The target was the archaeal small ribosomal subunit protein eS24.

Target sequence: MNVDIISEEENPMLHRTDIRFETVHDEATPSRLSVRDSLAAKLDKASEEVVVHELNTKFGMRKTIGYAKVYDSAGDALDVEQDHMLERNKIGDDDA

Starting antibody Fv, numbered sequentially along each chain: VH: EVKLHQSGAELVNPGASVKISCKAPGYTFTSLDMEWVKQRPGHGLEWIGEIISSLGITNYNEKFKDKATFTADTSSNTAYMQLSSLTSDDSAVYYCAKSFLVYWGQGTTVTVSS VL: DIELTQSPSSMYASLGERVTITCKASQDINKNFNWFQQKPGKSPKTLIYHADWLKDGVPSRFSGSGSGQDYSLIISSLEFEDMGIYYCLQDFQEPSTFGGGTKLELK

Backbone model:
Amino acid sequence: MNVDIISEEENPMLHRTDIRFETVHDEATPSRLSVRDSLAAKLDKASEEVVVHELNTKFGMRKTIGYAKVYDSAGDALDVEQDHMLERNKIGDDDA
Amino acid sequence: EVKLHQSGAELVNPGASVKISCKAPGYTFTSLDMEWVKQRPGHGLEWIGEIISSLGITNYNEKFKDKATFTADTSSNTAYMQLSSLTSDDSAVYYCAKSFLVYWGQGTTVTVSS
Amino acid sequence: DIELTQSPSSMYASLGERVTITCKASQDINKNFNWFQQKPGKSPKTLIYHADWLKDGVPSRFSGSGSGQDYSLIISSLEFEDMGIYYCLQDFQEPSTFGGGTKLELK
Repeated sequence: MNVDIISEEENPMLHRTDIRFETVHDEATPSRLSVRDSLAAKLDKASEEVVVHELNTKFGMRKTIGYAKVYDSAGDALDVEQDHMLERNKIGDDDA
Repeated sequence: EVKLHQSGAELVNPGASVKISCKAPGYTFTSLDMEWVKQRPGHGLEWIGEIISSLGITNYNEKFKDKATFTADTSSNTAYMQLSSLTSDDSAVYYCAKSFLVYWGQGTTVTVSS
Repeated sequence: DIELTQSPSSMYASLGERVTITCKASQDINKNFNWFQQKPGKSPKTLIYHADWLKDGVPSRFSGSGSGQDYSLIISSLEFEDMGIYYCLQDFQEPSTFGGGTKLELK
């Protein structure tokens, strides 16, 4: 899965960077967690620091546009994100 | 700012072929996926198709399937569109575009002499 | 093919005026939708992508809204540099298709 960043917008008050990205994939719509992990690897971040908010796959295409929030730490994500979003991204039970 | 740079204007004879290049900055994109668009007065904008070079896939608008051919050279971050058997209907400005048609090249004007 | 019906085809507006341009798709395109500006002799300049995401470097007076089949471009306070032709496009289903354009002129 190839991930390209379209835009980055820093939000220092929330200890995060908001990103919009695209991905090319040879399967149907990729899973939220596979995108999270690929995006984390590209950004040199821990997966628990990346919260995927939106994925939108082009009809019949192998391309997806997405929106994610990348935090300075997993703790910063826990302080800001709603519980349902943390659950969808598997964040919150790993207090390392 | 992301910039796509296209080759210069072409003045060509009917029946000839032309090859338009579109160079993408190397570190801005991890793949060389490119879309192509035709613009003429009175006909608006028309999507010609795309190359998804990382997957080895080309998708053509049916209207252009026998007209356009896409290739890419990932080592130079350059995509190409060849237009064959040119007629006056092929006189237009041609754009490359990338990332869901968010980024556009500057355009290449092709003029087919009559 | 997905048809985009863009309205109006042309309009006159005064500096500082709120301008709204609309585009209706022939089917639900799930926000796979952009607005771009084109000035005479120039290449397209994306303003809005994914229905309501402002492209980096575009002034904040531009905004997009909509979902499903109905989309709008809004210029909150028109400036002299905003003259040109505005187009919508869908990038949901191949072939990608374009609206007919809206020519925006100063009164």

All structures and outcomes described here were predicted by computation, and none was measured in an experiment.

## Trial 1

Mutating light-chain tryptophan 53 to leucine and glutamine 93 to methionine greatly reduced predicted binding, and the starting design remained the template. Trp53, in CDR-L2, had lain against target Arg20, Ile65, Gly66 and Tyr67, while Gln93, in CDR-L3, had contacted target Phe59. Leucine may have been too small to replace the broad indole ring, but the variant could not be placed reliably on the target, so its contacts were unknown.

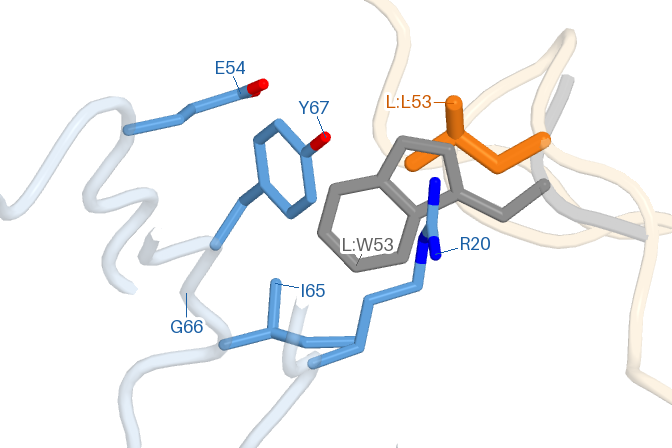
Light-chain tryptophan 53 to leucine, overlaid on the earlier pose near target Arg20, Ile65 and Tyr67, with the old side chain gray, the new orange and target residues blue. The close-ups each come from a single predicted structure, whose polar contacts are dashed; a bond that most other predictions lack is treated as absent in the text.

## Trial 2

With light-chain aspartate 91 changed to asparagine and glutamate 94 to proline, computed binding went up, and this variant became the template. Asn91 gave up the aspartate's salt bridge to target Lys58. Pro94 kept the contact with target Met61 and also reached Lys58, and heavy-chain Ile52 settled against target Lys63. A nonpolar ring may have suited the methionine better than a carboxylate did, although the mutations were not tested separately.

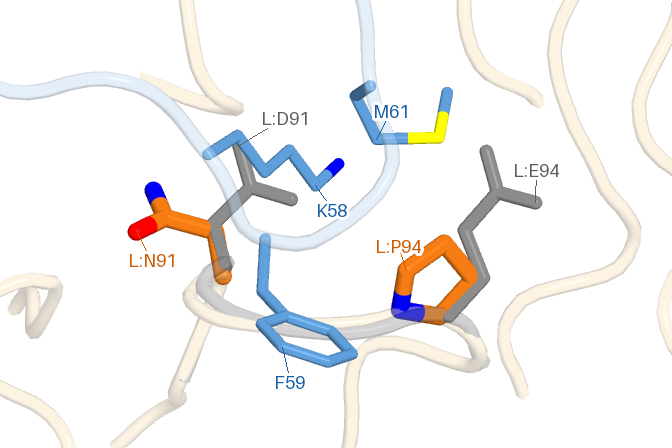
Light-chain aspartate 91 to asparagine and glutamate 94 to proline, with target Lys58, Phe59 and Met61.

## Trial 3

A variant with heavy-chain serine 99 changed to glutamate and light-chain asparagine 91 to glutamine underperformed the template in silico. Ser99, in CDR-H3, had hydrogen-bonded to target Glu22. Glutamate instead put a negative charge near target Asp4 and Glu22, where repulsion was a likely cost. The salt bridge from heavy-chain Glu35 to target Lys63 also disappeared. Gln91, like asparagine, only grazed target Lys58.

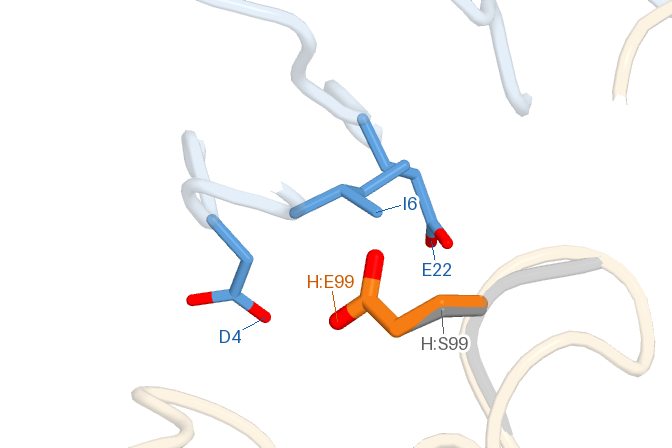
Heavy-chain serine 99 to glutamate, with target Asp4, Ile6 and Glu22.

## Trial 4

Changing light-chain asparagine 30 to glycine and proline 94 to alanine left predicted binding essentially unchanged, and the template was kept. Residue 30 hydrogen-bonded to target Asn56 through its backbone, which glycine could do equally well. Ala94 lost the contact with target Lys58 and scarcely reached Met61, suggesting that the proline's packing was not essential.

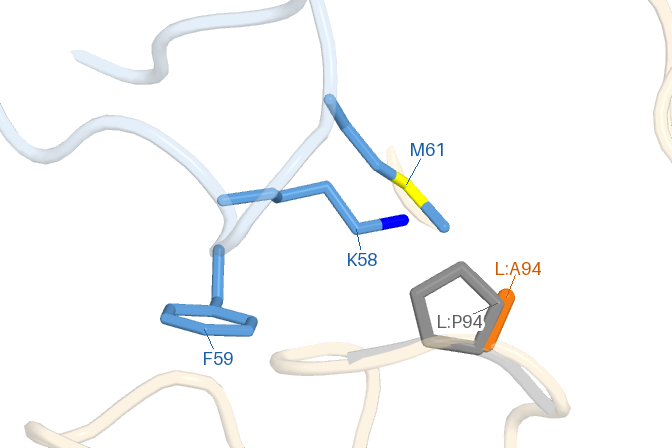
Light-chain proline 94 to alanine, with target Lys58, Phe59 and Met61.

## Trial 5

Computed binding went down when heavy-chain phenylalanine 100 was mutated to tryptophan and light-chain asparagine 30 to glycine. Phe100 had nestled among target Glu22, Lys58, Lys63, Thr64 and Ile65. Tryptophan kept these neighbors and added a hydrogen bond to Glu22, but heavy-chain Glu35 lost target Lys63 and light-chain His50 lost Ile65. Because Gly30 had been tolerated in trial 4, the larger ring was the likelier cause, perhaps by displacing nearby residues.

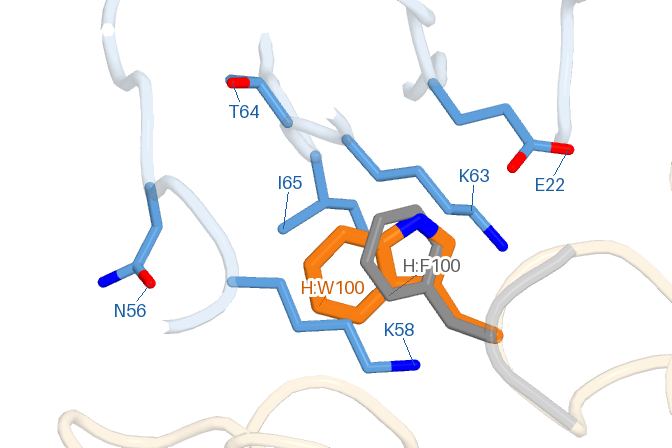
Heavy-chain phenylalanine 100 to tryptophan, with target Glu22, Lys58, Lys63 and Ile65.

## Trial 6

Mutating heavy-chain glutamate 50 to leucine and lysine 98 to asparagine reduced predicted binding. Glu50, in CDR-H2, had formed a salt bridge with target Lys63. Leucine contacted target Met61 instead, and the bridge from heavy-chain Glu35 vanished too, probably leaving the lysine's charge poorly compensated. Residue 98 had no lasting target contact in either form, though an indirect effect remained possible.

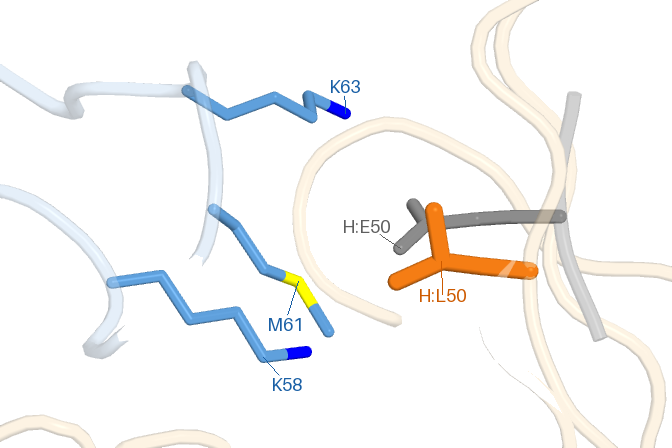
Heavy-chain glutamate 50 to leucine, with target Lys58, Met61 and Lys63.

## Trial 7

The combination of heavy-chain tyrosine 27 to histidine and light-chain histidine 50 to serine underperformed in silico. Neither residue at position 27 engaged the target steadily. His50 had hydrogen-bonded to target Glu54 and rested against Asn56 and Ile65, whereas serine only brushed Ile65. Light-chain Asn30 and Asn32 lost their hydrogen bonds to Asn56, and the heavy-chain Glu35 bridge broke. Serine was perhaps too short to support this patch.

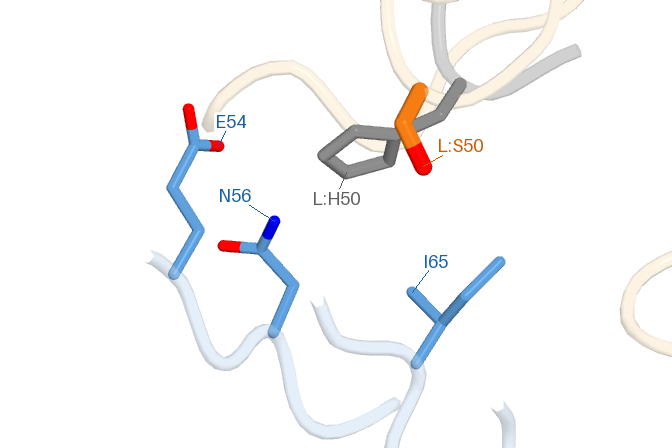
Light-chain histidine 50 to serine, with target Glu54, Asn56 and Ile65.

## Trial 8

Predicted binding was reduced by mutating heavy-chain serine 31 and phenylalanine 100, each to asparagine. Asn31 gained a hydrogen bond to target Asp4, and Asn100 one to Glu22. However, the ring's contacts with target Lys63, Thr64 and Ile65 were gone, as were the polar links made by heavy-chain Glu35 and Ser99. Together with trial 5, this suggested that a close nonpolar fit mattered more at position 100 than an added hydrogen bond.

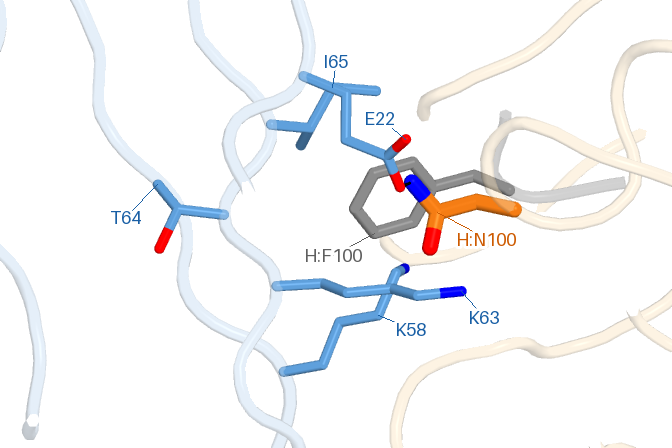
Heavy-chain phenylalanine 100 to asparagine, with target Glu22, Lys58, Lys63 and Ile65.

## Trial 9

When heavy-chain serine 99 was changed to threonine and light-chain tyrosine 49 to leucine, computed binding went down sharply. Thr99 touched target Ile6 and Glu22 but lacked the serine's hydrogen bond. Tyr49, a framework residue, had covered target Ile6, Arg20 and Ile65 and hydrogen-bonded to Ser7. Leucine, shorter and without a hydroxyl, retained only the isoleucine contacts. The heavy-chain Glu35 bridge was again lost, and either mutation could have driven the decline.

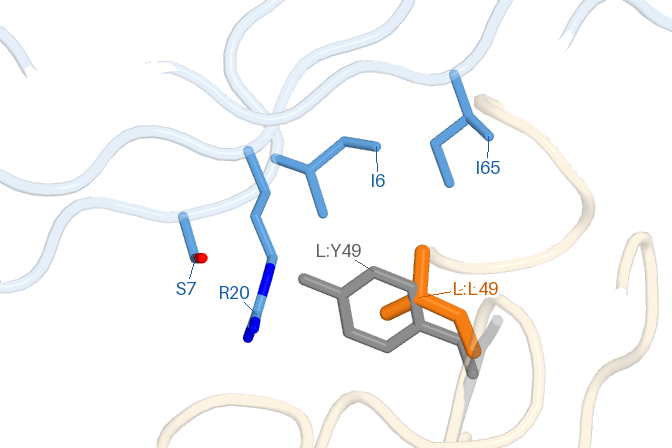
Light-chain tyrosine 49 to leucine, with target Ile6, Ser7, Arg20 and Ile65.

## Trial 10

A variant carrying heavy-chain isoleucine 57 to glutamate and serine 99 to lysine underperformed the template in silico. Glu57 replaced packing against target Arg62 with a salt bridge. Lys99 hydrogen-bonded to the backbone of target Ile5 but formed no salt bridge with Glu22. Heavy-chain Thr30 lost a hydrogen bond to target Asp4, and Glu35 lost Lys63. Acidic, branched and basic replacements for Ser99 had now each accompanied a decline, suggesting a need for small size, although none was tested alone.

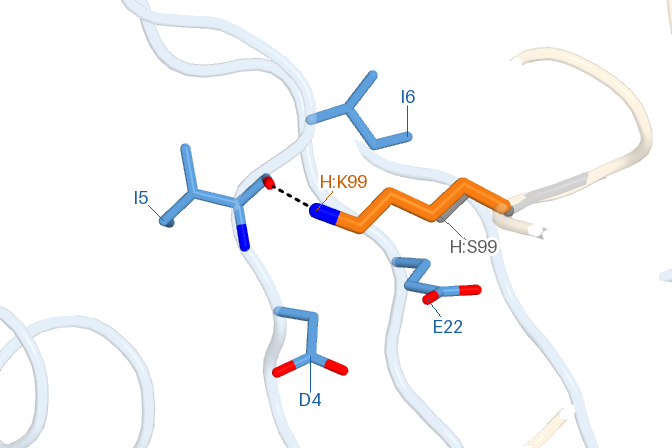
Heavy-chain serine 99 to lysine, with target Asp4, Ile5, Ile6 and Glu22.

## Trial 11

Mutating heavy-chain threonine 28 to arginine and light-chain serine 96 to aspartate improved predicted binding, and the variant became the template. Both original residues had been at the limit of contact. Arg28, in CDR-H1, was long enough to hydrogen-bond to the backbone of target Ile5 and Ile6. Asp96, in CDR-L3, formed a salt bridge with target Lys58. Either or both could have supplied the gain.

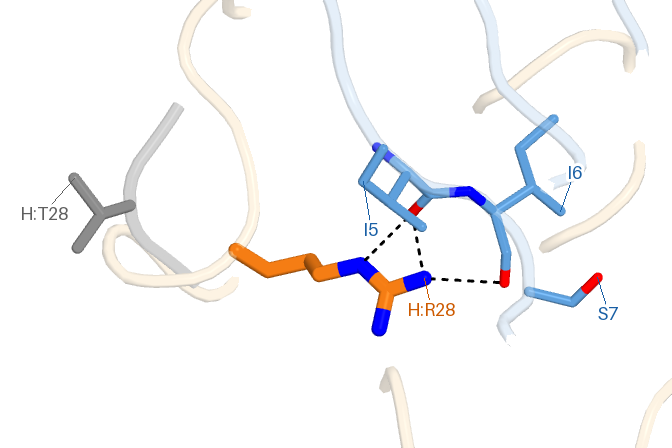
Heavy-chain threonine 28 to arginine, with the old binder overlaid on the new pose, beside target Ile5, Ile6 and Ser7.

## Trial 12

Computed binding held about level after light-chain asparagine 30 was changed to leucine and phenylalanine 92 to methionine, so the template stood. Leu30 lost the hydrogen bond to target Asn56, a loss perhaps offset by new contacts from heavy-chain Ser31 and Ile57 to target Val24 and Met61, respectively. Met92 preserved the main-chain hydrogen bond with target Phe59, which evidently needed no aromatic side chain.

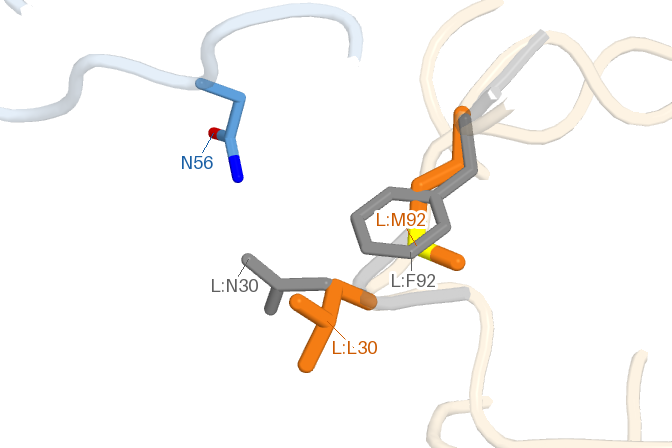
Light-chain asparagine 30 to leucine and phenylalanine 92 to methionine, with target Asn56.

## Trial 13

With heavy-chain glutamate 35 mutated to tyrosine and light-chain histidine 50 to glutamine, predicted binding was about the same, and neither mutation was kept. Tyr35 exchanged salt bridges to target Lys58 and Lys63 for a hydrogen bond to Lys63. Gln50 gave up hydrogen bonds to target Glu54 and Asn56 but lay against Ile65. The remaining acidic residues may have satisfied the lysines, and glutamine may have filled space that serine could not.

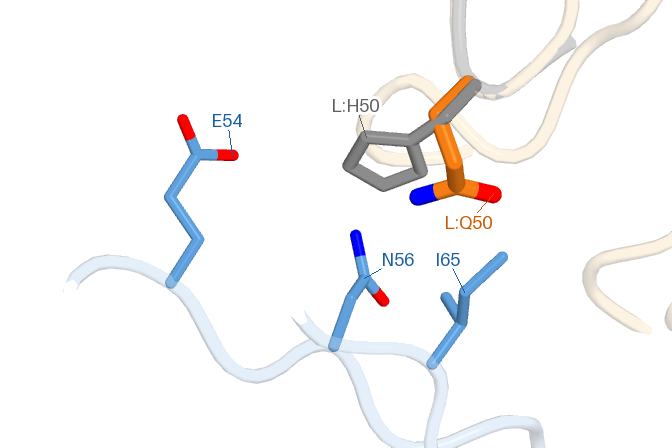
Light-chain histidine 50 to glutamine, with target Glu54, Asn56 and Ile65.

## Trial 14

Changing heavy-chain serine 31 to glycine and light-chain aspartate 96 to arginine sent computed binding down. Residue 31 made only marginal contact before and after. Arg96 lay against target Met61, but the salt bridge to Lys58 was gone. Heavy-chain Glu35 and Glu50 also lost Lys58, and Glu35 lost Lys63. A positive charge beside these target lysines probably disrupted the acidic cluster that held them.

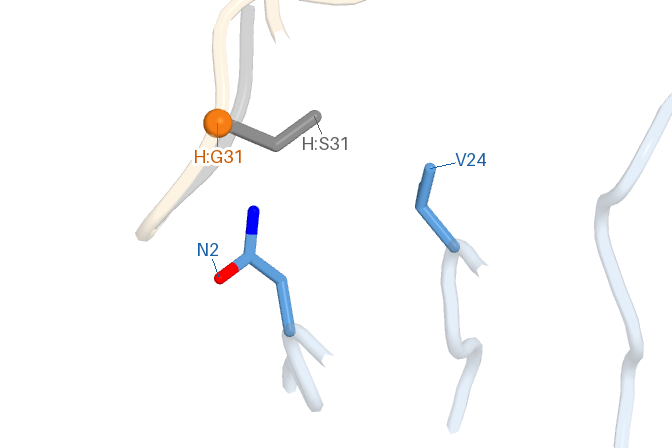
Heavy-chain serine 31 to glycine, with target Asn2 and Val24.

## Trial 15

The variant with heavy-chain valine 102 changed to isoleucine and light-chain phenylalanine 92 to glycine outperformed the template in silico and replaced it. Valine had made no steady target contact, whereas the longer Ile102 reached target Ile6. Gly92 kept the main-chain bond to target Phe59. The new hydrophobic contact was a plausible benefit, but heavy-chain Tyr103 and light-chain Tyr49 lost hydrogen bonds to target Ile6 and Ser7, respectively, so the contacts explained the gain only partly.

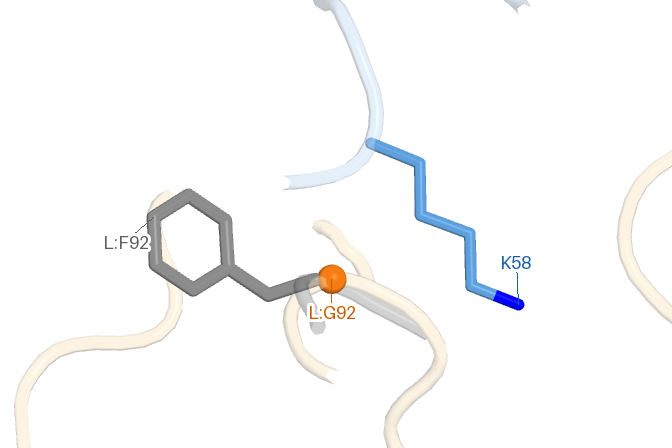
Light-chain phenylalanine 92 to glycine, with target Lys58.

## Trial 16

Mutating heavy-chain serine 54 to tryptophan and asparagine 59 to arginine left predicted binding little changed, and the template was retained. Trp54 spread over target Val24 and His25, where serine had made little contact, and Arg59 touched target Met61 as asparagine had. Heavy-chain Thr30 lost its packing against target Asp4, which may have canceled any benefit of the added bulk.

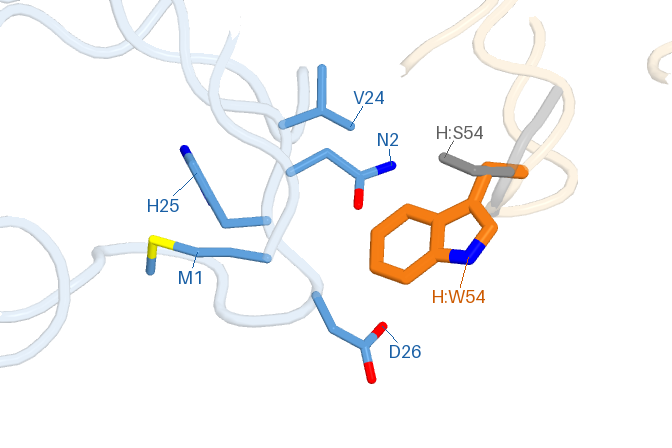
Heavy-chain serine 54 to tryptophan, with target Asn2, Val24 and His25.

## The final design

The trial 15 variant was the best overall, with predicted binding greatly improved over the start and a confidently modeled interface. It carried Arg28 and Ile102 in the heavy chain, and Asn91, Gly92, Pro94 and Asp96 in the light chain.

Final sequence: VH: EVKLHQSGAELVNPGASVKISCKAPGYRFTSLDMEWVKQRPGHGLEWIGEIISSLGITNYNEKFKDKATFTADTSSNTAYMQLSSLTSDDSAVYYCAKSFLIYWGQGTTVTVSS VL: DIELTQSPSSMYASLGERVTITCKASQDINKNFNWFQQKPGKSPKTLIYHADWLKDGVPSRFSGSGSGQDYSLIISSLEFEDMGIYYCLQNGQPPDTFGGGTKLELK

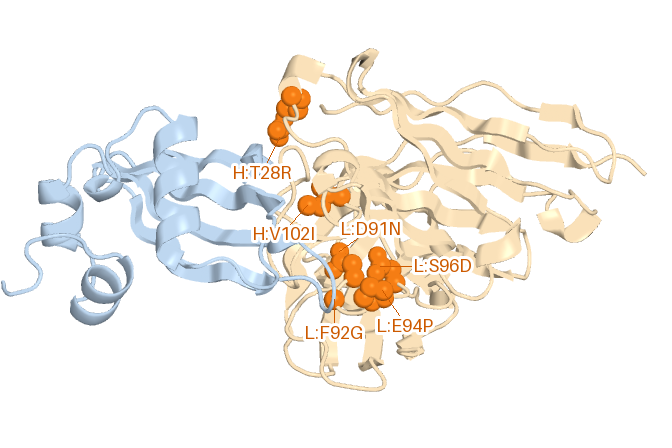
The final complex, with the target pale blue, the binder pale orange and the side chains that differ from the start as orange spheres.

The predictions favored acidic partners for target Lys58 and Lys63, supplied by heavy-chain Glu35 and Glu50 and light-chain Asp96, though tyrosine was tolerated at 35. Around target Ile65 they favored aromatic rings: heavy-chain Phe100 and light-chain Tyr49 and Trp53. Target Glu22 was best met by the small hydroxyl side chain of heavy-chain Ser99, and target Ile5 and Ile6 by a long hydrogen-bond donor at heavy-chain 28 and an aliphatic side chain at 102. Light-chain 50 accepted histidine or glutamine, while light-chain 30 and 92, which bonded through their backbones, were permissive.

Because mutations came in pairs, these preferences were inferences. With that caution, the predictions argued against positive charge at light-chain 96, leucine at heavy-chain 50, serine at light-chain 50, anything larger than serine at heavy-chain 99, and trading the fit of those aromatic rings for smaller side chains or an extra hydrogen bond.